The target is a class I SAM-dependent methyltransferase from Bacillota.

Target sequence: MKSKIDITGVSETMLQTLYARAKETNSQNAKIKDDIAVHIVENIDYDFSKADKDSAMSSGVIARTIVLDRMVEQYLNVHTNAVVVNIACGLDTRCYRMKGKYLRWYNLDLPQTMKIREQFSY

Starting binder sequence: MSSSKLFIFVNPKGPGDDEDDDDGFNLILNREQYELLMRSIDEAMEEVKDDPHKMRFLRRRKRYLRREYG

In silico complex, binder last:
């Protein structure tokens, strides 16, 4: 497999939260849609079986994502043309779900994380 | 053109399903942001009301935020 995304240096926590969003996206009656997360999960060489079995963790990740997506969206609806600085972004994909609602969006993390993000950012 | 509003957002550090871990909504908020977050939690609770795991998570984080900022 030569199209794989290189995840050297990514924490298990970042992968677990990514997987939770991908699993939710593929679920019936999904509360969020994160097609980027689905794409990344399909293109990395990692065993998600442990994350797949942790329903409590997945529920928390998705509940948190729902809340934060709503908060950010409502803020951007009031403050049009805002510039967002997303600190400690991990593999977060909120900027794609908020597309069209901000002037600019900056995602900031440690270099290892940013290198991975470069492989799926567009 | 009017001046752009700057919104600085610090992401939660972990999965957020650890009772002794305050990383679920690891935010440093002004009053407007806090009030918007609390409203967003209430709206999310209504959306996920049939899911006991998500409801438990949201209730814990709402309680935490109220103690921290309330």
């Amino acid at each position: 497999m030569k199209s794989k995304i290189d995840i050297t240096g990514v924490s298990e926590t970042m992968l677990q939260t990514l997987y939770a969003r991908a699993k939710e996206t593929n679920s019936q009656n999904a509360k969020i849609k994160d097609d980027i997360a689905v794409h990344i999960v399909e293109n990395i060489d990692y065993d998600f079986s442990k994350a797949d079995k942790d329903s409590a963790m997945s529920s928390g990740v998705i509940a948190r994502t729902i809340v934060l997506d709503r908060m950010v969206e409502q803020y951007l609806n009031v403050h049009t043309n805002a510039v967002v600085v997303n600190i400690a972004c991990g593999l977060d994909t909120r900027c794609y779900r908020m597309k069209g609602k901000y002037l600019r969006w900056y995602n900031l993390d440690l270099p290892q994380t940013m290198k991975i993000r470069e492989q799926f950012s567009y | 053109m009017s001046s752009s509003k700057l919104f600085i957002f610090v992401n939660p550090k972990g999965p957020g399903d650890d009772e002794d871990d305050d990383d679920g909504f690891n935010l440093i908020l002004n009053r407007e942001q806090y009030e918007l977050l609390m409203r967003s939690i209430d709206e999310a609770m209504e959306e996920v009301k049939d899911d006991p795991h998500k409801m438990r998570f949201l209730r814990r984080r709402k309680r935490y935020l109220r103690r921290e900022y309330g």

All structures described here are computed models, and every outcome is a prediction drawn from them rather than a measurement.

## Step 1: A44F

A44F causes a large predicted loss against the starting design, which is the initial baseline. Binder Ala44, in the first helix, only grazes target Ile66, Val67 and Arg70. The variant cannot be placed reliably on the target, so its contacts are unknown. The much larger ring may be hard to accommodate among its present neighbors. The mutation is dropped.

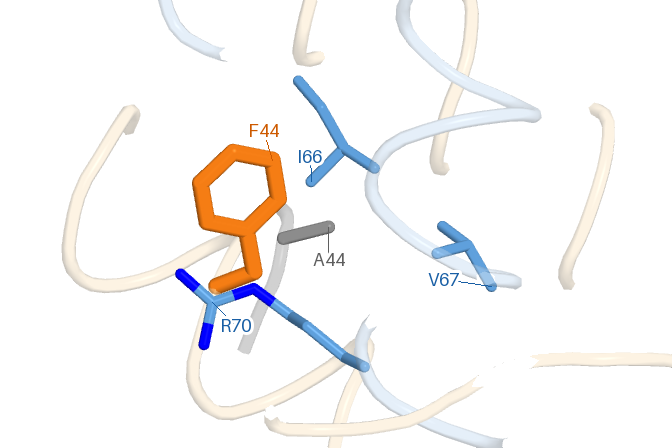
A44F is overlaid on the earlier pose near target Ile66, Val67 and Arg70, with the old side chain gray, the new one orange and target residues blue. Only one of the repeated predictions is pictured each time, with dashes for its possible hydrogen bonds; the text counts only contacts that most of the models share.

## Step 2: S4F, K5V and I8V

With S4F, K5V and I8V, the modelled interface deteriorates sharply. In the baseline, binder Ser4 hydrogen-bonds to the backbone of target Asn81. Binder Lys5 rests against target His79 and pairs its backbone with Val83, while Ile8, in the binder's first strand, touches target Ile87. The variant has no dependable binding mode. Disturbed strand pairing is a plausible cause, but no single mutation can be blamed, and none is kept.

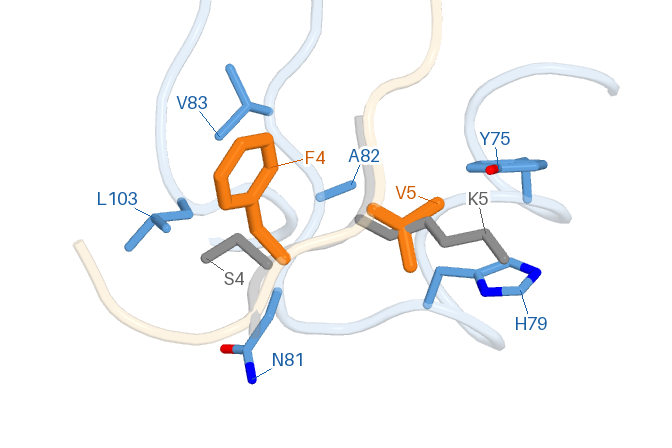
K5V and S4F are shown near target His79, Asn81 and Val83.

## Step 3: D17G, F25I and E32I

Predicted affinity falls steeply with D17G, F25I and E32I. Binder Asp17 has no stable target contact, but loop residue Phe25 lies against target Arg64, Val67 and Leu68, and Glu32 in the first helix hydrogen-bonds to target His79. Isoleucine offers neither the broad ring nor the hydrogen-bonding group, and either loss could matter. The variant's position on the target is uncertain, and the baseline stands.

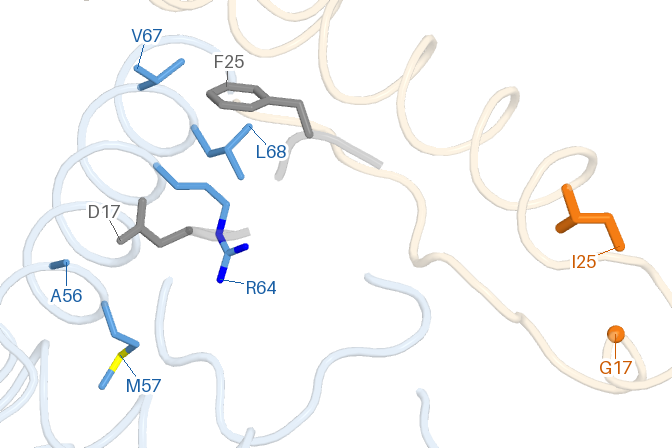
F25I and D17G are overlaid on the earlier pose near target Met57, Arg64, Val67 and Leu68.

## Step 4: F7T, I41T and K54E

Together, F7T, I41T and K54E are expected to reduce affinity greatly. Binder Phe7 pairs its backbone with target Val83 and Val85 and contacts Val72, Tyr75 and Val84. Binder Ile41 meets target Val67, and Lys54, in the second helix, touches target Ser59, Ile62 and Ala63. No reliable complex emerges for the variant. The threonines and the new negative charge probably suit these largely nonpolar surfaces poorly, though their effects cannot be separated. All three are discarded.

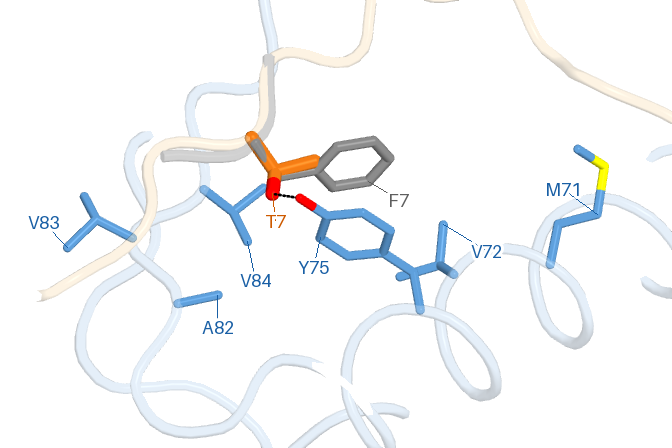
F7T is shown beside target Val72, Tyr75 and Val84.

## Step 5: Q33E

Q33E gives a large predicted loss and is not kept. Binder Gln33, in the first helix, makes only marginal contact with target Met71 and Tyr75, and the variant does not settle into a trustworthy binding mode. A charge beside these nonpolar side chains may be costly, but such slight contacts do not explain the size of the effect.

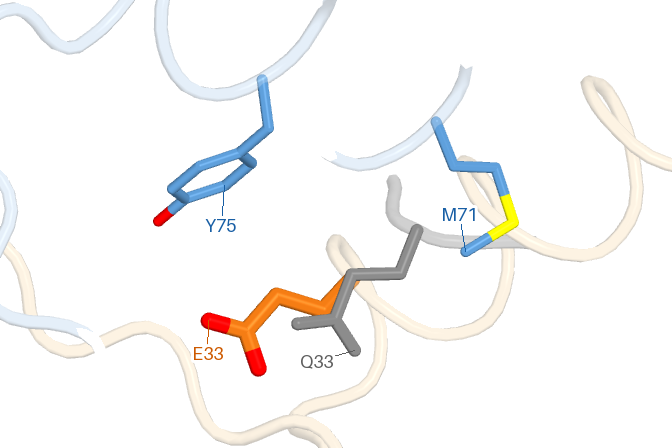
Q33E is shown near target Met71 and Tyr75.

## Step 6: F57V

The modelled interface deteriorates severely with F57V. From the second helix, binder Phe57 covers target Gly60, Ala63 and Arg64. Glycine and alanine leave room on a helix surface for a large ring, and valine is probably too short to fill it. The variant cannot be positioned with confidence, and Phe57 stays.

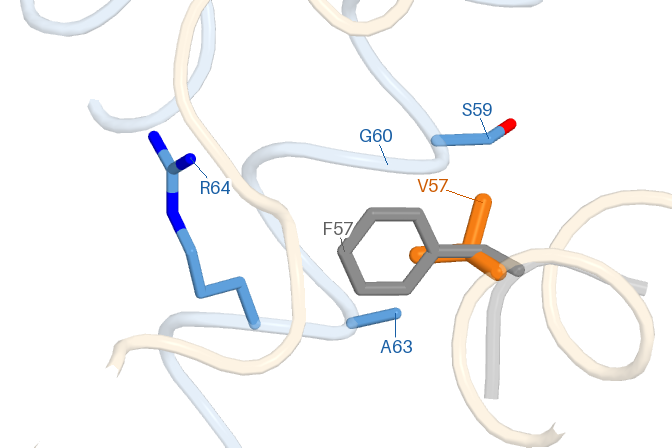
F57V is overlaid on the earlier pose near target Gly60, Ala63 and Arg64.

## Step 7: E47Y

E47Y is expected to reduce affinity sharply. Binder Glu47, in the first helix, lies against target Lys31 and forms a salt bridge with Arg70. Tyrosine places a bulky, neutral ring between these positive side chains, which likely explains why the variant has no well-defined placement. The baseline is unchanged.

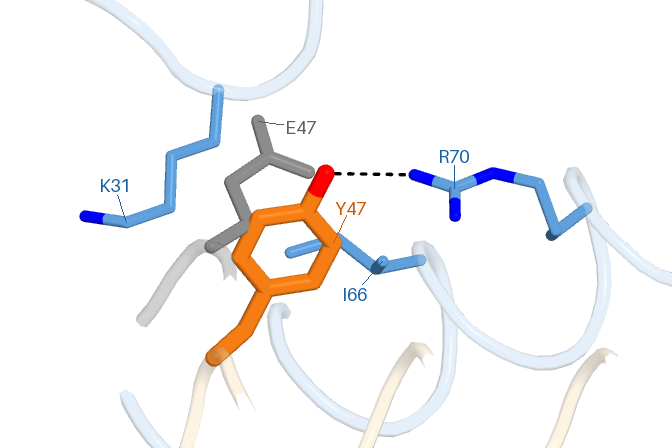
E47Y is shown with target Lys31, Ile66 and Arg70.

## Step 8: F25W

Predicted affinity rises with F25W. Binder Phe25 contacts target Arg64, Val67 and Leu68, whereas Trp25 keeps to Arg64 and Val67. The gain therefore does not come from reaching additional residues. The broader indole ring may cover the arginine and valine more effectively. This variant becomes the baseline.

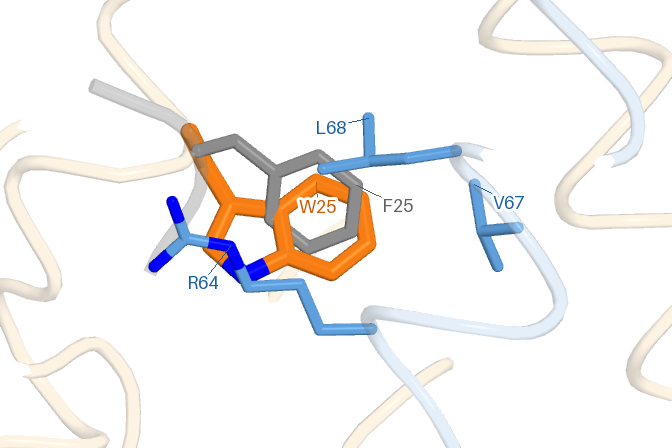
F25W is shown against target Arg64, Val67 and Leu68.

## Step 9: D23S

D23S leaves predicted affinity essentially unchanged. Neither aspartate nor serine at this binder loop position holds a lasting target contact. Elsewhere, binder Phe7 gains contact with target Met71, and binder Asp17 hydrogen-bonds to the backbone of target Met57, without a clear net benefit. The mutation is not adopted here.

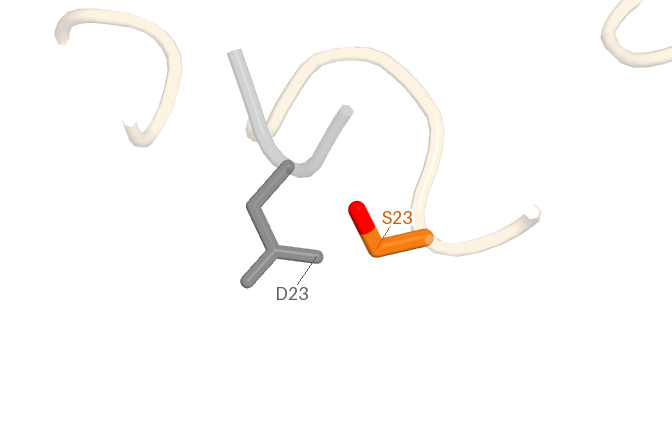
D23S is shown with the old binder overlaid on the new pose and no target residue close enough to draw.

## Step 10: D17G, A44F and K54M

The combination of D17G, A44F and K54M yields a predicted gain. Binder Phe44 now sits against target Lys31, Ala63, Ile66 and Val67, filling a largely nonpolar patch that alanine hardly reaches. Binder Met54 keeps the lysine's contacts with target Ser59 and Ala63, though not Ile62, while Gly17 gives up a faint contact with target Met57. Elsewhere, binder Phe9, Leu27 and Glu32 gain contacts with target Met71, Leu68 and Tyr75, respectively, while binder Asn11 loses its hydrogen bonds to target Asn86 and Ile87 through its side chain, along with its Ala88 contact.

Because A44F alone gives a large predicted loss in step 1, its effect appears to depend on context. Met54, which shares target Ala63 with it, may help accommodate the ring, but Gly17 or the earlier Trp25 could also contribute. All three mutations enter the baseline.

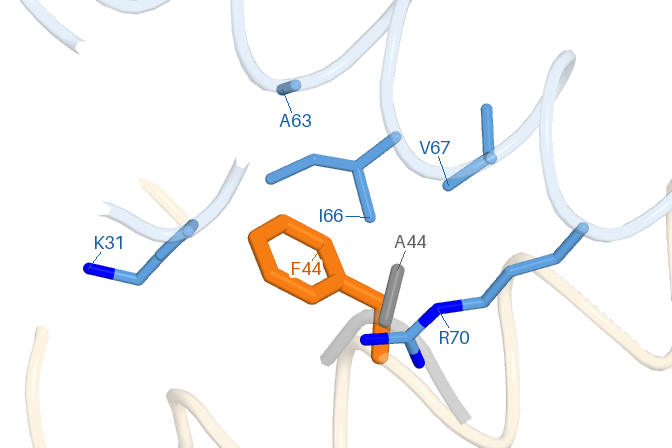
A44F is shown among target Lys31, Ala63, Ile66, Val67 and Arg70.

## Step 11: L36I

The modelled interface neither improves nor deteriorates appreciably with L36I. In the first helix, binder Leu36 touches target Tyr75, and Ile36 extends this to Met71 and Gln74. Binder Gln33 also gains contact with Tyr75. However, binder Phe9 loses target Met71, and binder Ser40 loses its Val67 contact and its hydrogen bond to the Met71 backbone. These changes may cancel out, and Leu36 is retained.

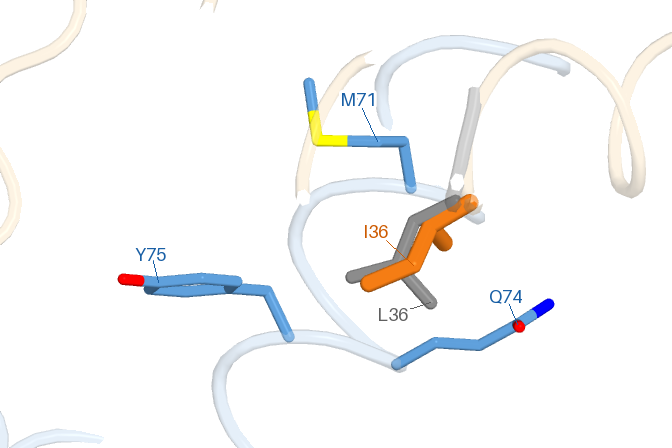
L36I is shown beside target Met71, Gln74 and Tyr75.

## Step 12: K5E

K5E has little effect on predicted affinity. Like the lysine, binder Glu5 rests on target His79 and pairs its backbone with Val83, which suggests that charge matters little here. Elsewhere, binder Gln33 gains contact with target Tyr75, and binder Glu43 loses its hydrogen bond to target Gln74. The baseline keeps Lys5.

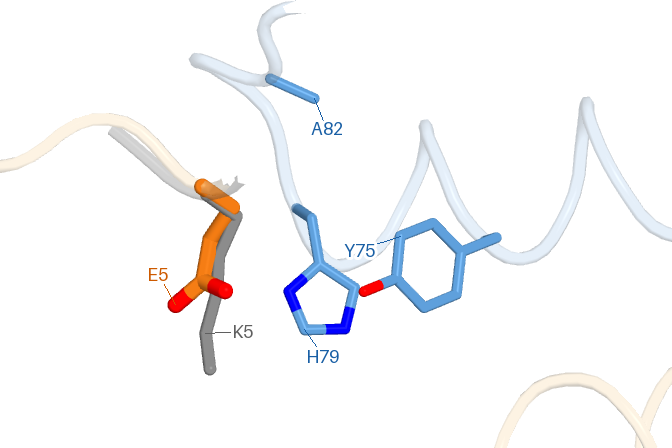
K5E is shown near target Tyr75, His79 and Ala82.

## Step 13: E47Q

Predicted affinity falls with E47Q. The salt bridge from binder Glu47 to target Arg70 becomes a neutral hydrogen bond, and binder Ile8, Phe9 and Asn11 lose contacts with target Ile87, Met71 and Cys89, respectively. Glutamine nearly preserves the shape of glutamate, so this result and E47Y together point to the negative charge as the useful feature. Glu47 stays.

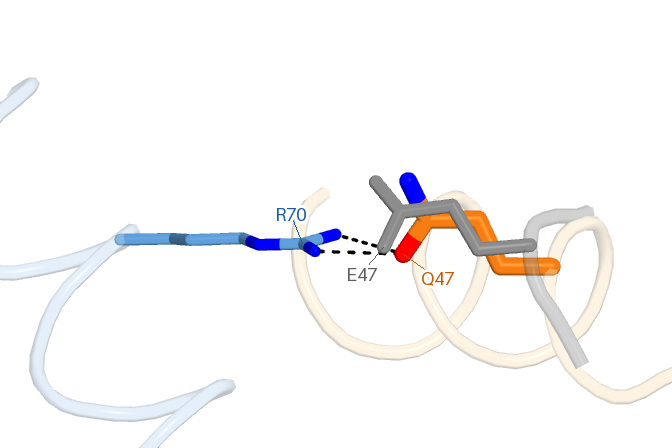
E47Q is shown facing target Arg70.

## Step 14: D23S

On the current baseline, D23S is expected to enhance affinity. Binder residue 23 again has no stable target contact before or after the mutation. Binder Asn11, however, recovers the hydrogen bonds to target Asn86 and the Ile87 backbone, and the Ala88 contact, that it loses in step 10. In exchange, binder Ile8, Asn11 and Pro12 lose contacts with target Ile87, Cys89 and Arg64, respectively.

The effect is probably indirect, perhaps through the shape of the loop. In step 9, Asn11 has yet to lose those bonds, which may explain the neutral result there. Ser23 joins the baseline.

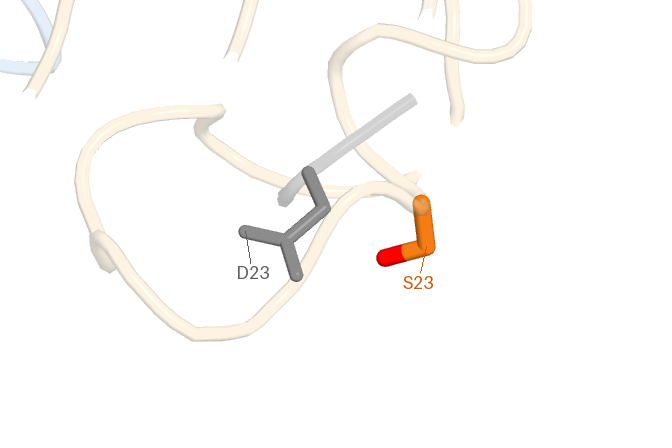
D23S is shown with the previous binder overlaid on the new pose, too far from any target residue for one to be drawn.

## Step 15: W25F, S40A and R66E

A large predicted loss follows from W25F, S40A and R66E. Binder Phe25 still touches target Arg64 and Val67, but with a smaller ring. Binder Ala40 keeps the serine's Val67 contact and loses its hydrogen bond to the target Met71 backbone. Binder residue 66, in the second helix, has no lasting target contact with either charge.

Hydrogen bonds from binder Ser4 to target Asn81 and from binder Gly14 to target Arg64 also disappear, although binder Phe7, Phe9 and Leu27 gain contacts. Undoing the favorable F25W likely contributes, but each mutation's share is unknown. None is carried forward.

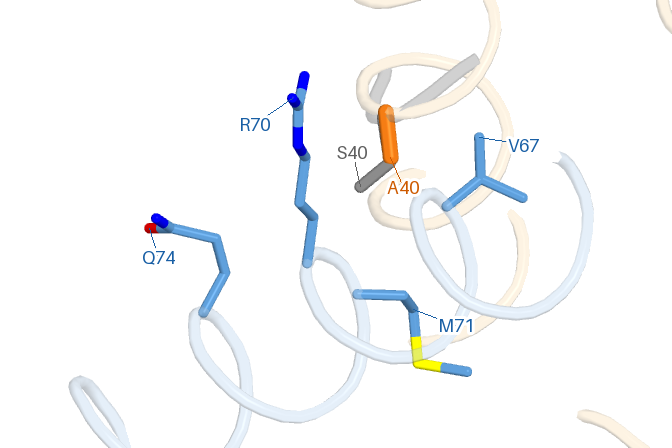
S40A is shown near target Val67, Arg70, Met71 and Gln74.

## Step 16: L6I

With L6I, predicted affinity holds roughly steady. Binder Leu6, in the first strand, lies against target Val83, whereas Ile6 only brushes Tyr75, Val83 and Val85. The looser fit seems to cost little, perhaps because isoleucine is also nonpolar and well suited to a strand. Leu6 remains in the baseline.

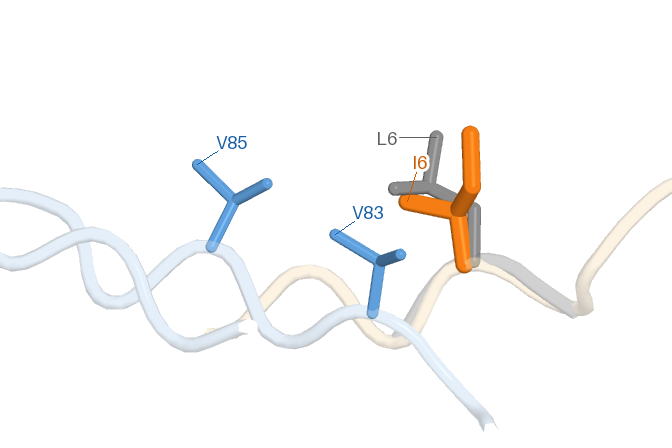
L6I is shown beside target Val83 and Val85.

## Step 17: V10S

The modelled interface deteriorates with V10S. Binder Val10, in the first strand, makes a nonpolar contact with target Ile87. Ser10 instead hydrogen-bonds to target Asn86 and Asp92, touches Cys89 and pairs its backbone with Ile87. Binder Ser4 also gives up target Asn81 and takes over the His79 contact and Val83 backbone pairing from binder Lys5. This suggests that the strand slips by one residue, and that the new polar contacts do not make up for the original fit. Val10 is kept.

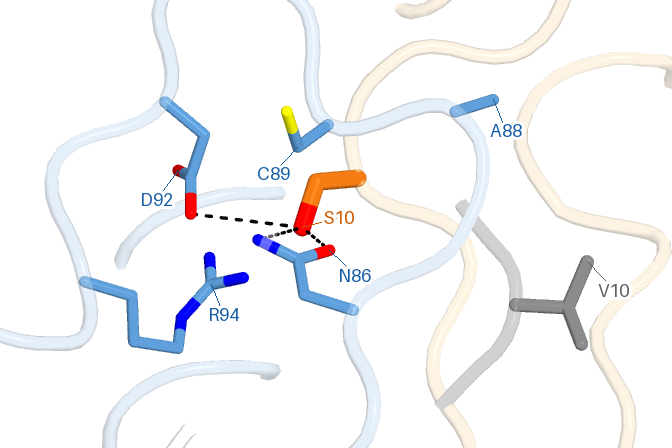
V10S is shown with the old binder overlaid on the new pose, near target Asn86, Cys89 and Asp92.

## The final design and the target's preferences

The best design is the baseline from step 14, carrying D17G, D23S, F25W, A44F and K54M. Its modelled interface is confidently placed, and it shows a large predicted gain over the start.

Final binder sequence: MSSSKLFIFVNPKGPGGDEDDDSGWNLILNREQYELLMRSIDEFMEEVKDDPHMMRFLRRRKRYLRREYG

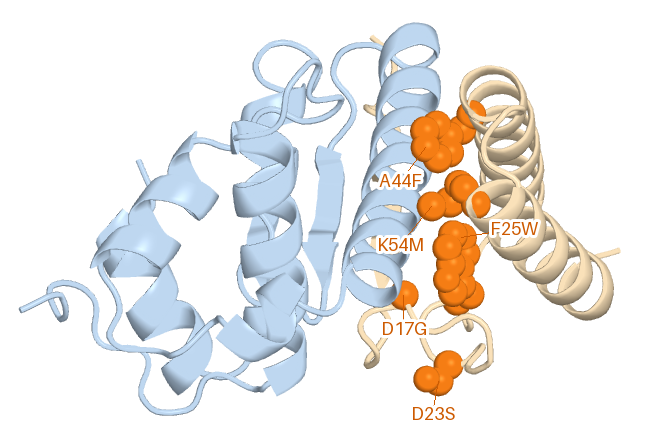
The final complex is shown with the target pale blue, the binder pale orange and the side chains that differ from the start as orange spheres.

The predictions favor a binder that pairs a strand with target Val83, Val85 and Ile87 while covering the neighboring helix. Along that strand, binder Phe7 and Phe9 reach target Leu68, Met71, Val72 and Tyr75, Val10 supplies a nonpolar contact with Ile87, and Asn11 hydrogen-bonds to Asn86 and Ile87.

Against the target helix, the predictions favor large nonpolar side chains: binder Trp25 over Arg64 and Val67, and Phe57 over Gly60. Binder Phe44 fits against target Ala63, Ile66 and Val67, but is favored only in the company of Met54, Gly17 and Trp25. Binder position 47 calls for a negative charge, which in the final model bridges target Lys31 and Arg70.

Binder positions 5, 6 and 36 tolerate the substitutions tried, and serine at 23 helps only in the later background. The predictions argue against shrinking the rings at binder positions 25 and 57, neutralizing Glu47, placing glutamate at 33, or trading Val10 for serine, even though that trade adds hydrogen bonds.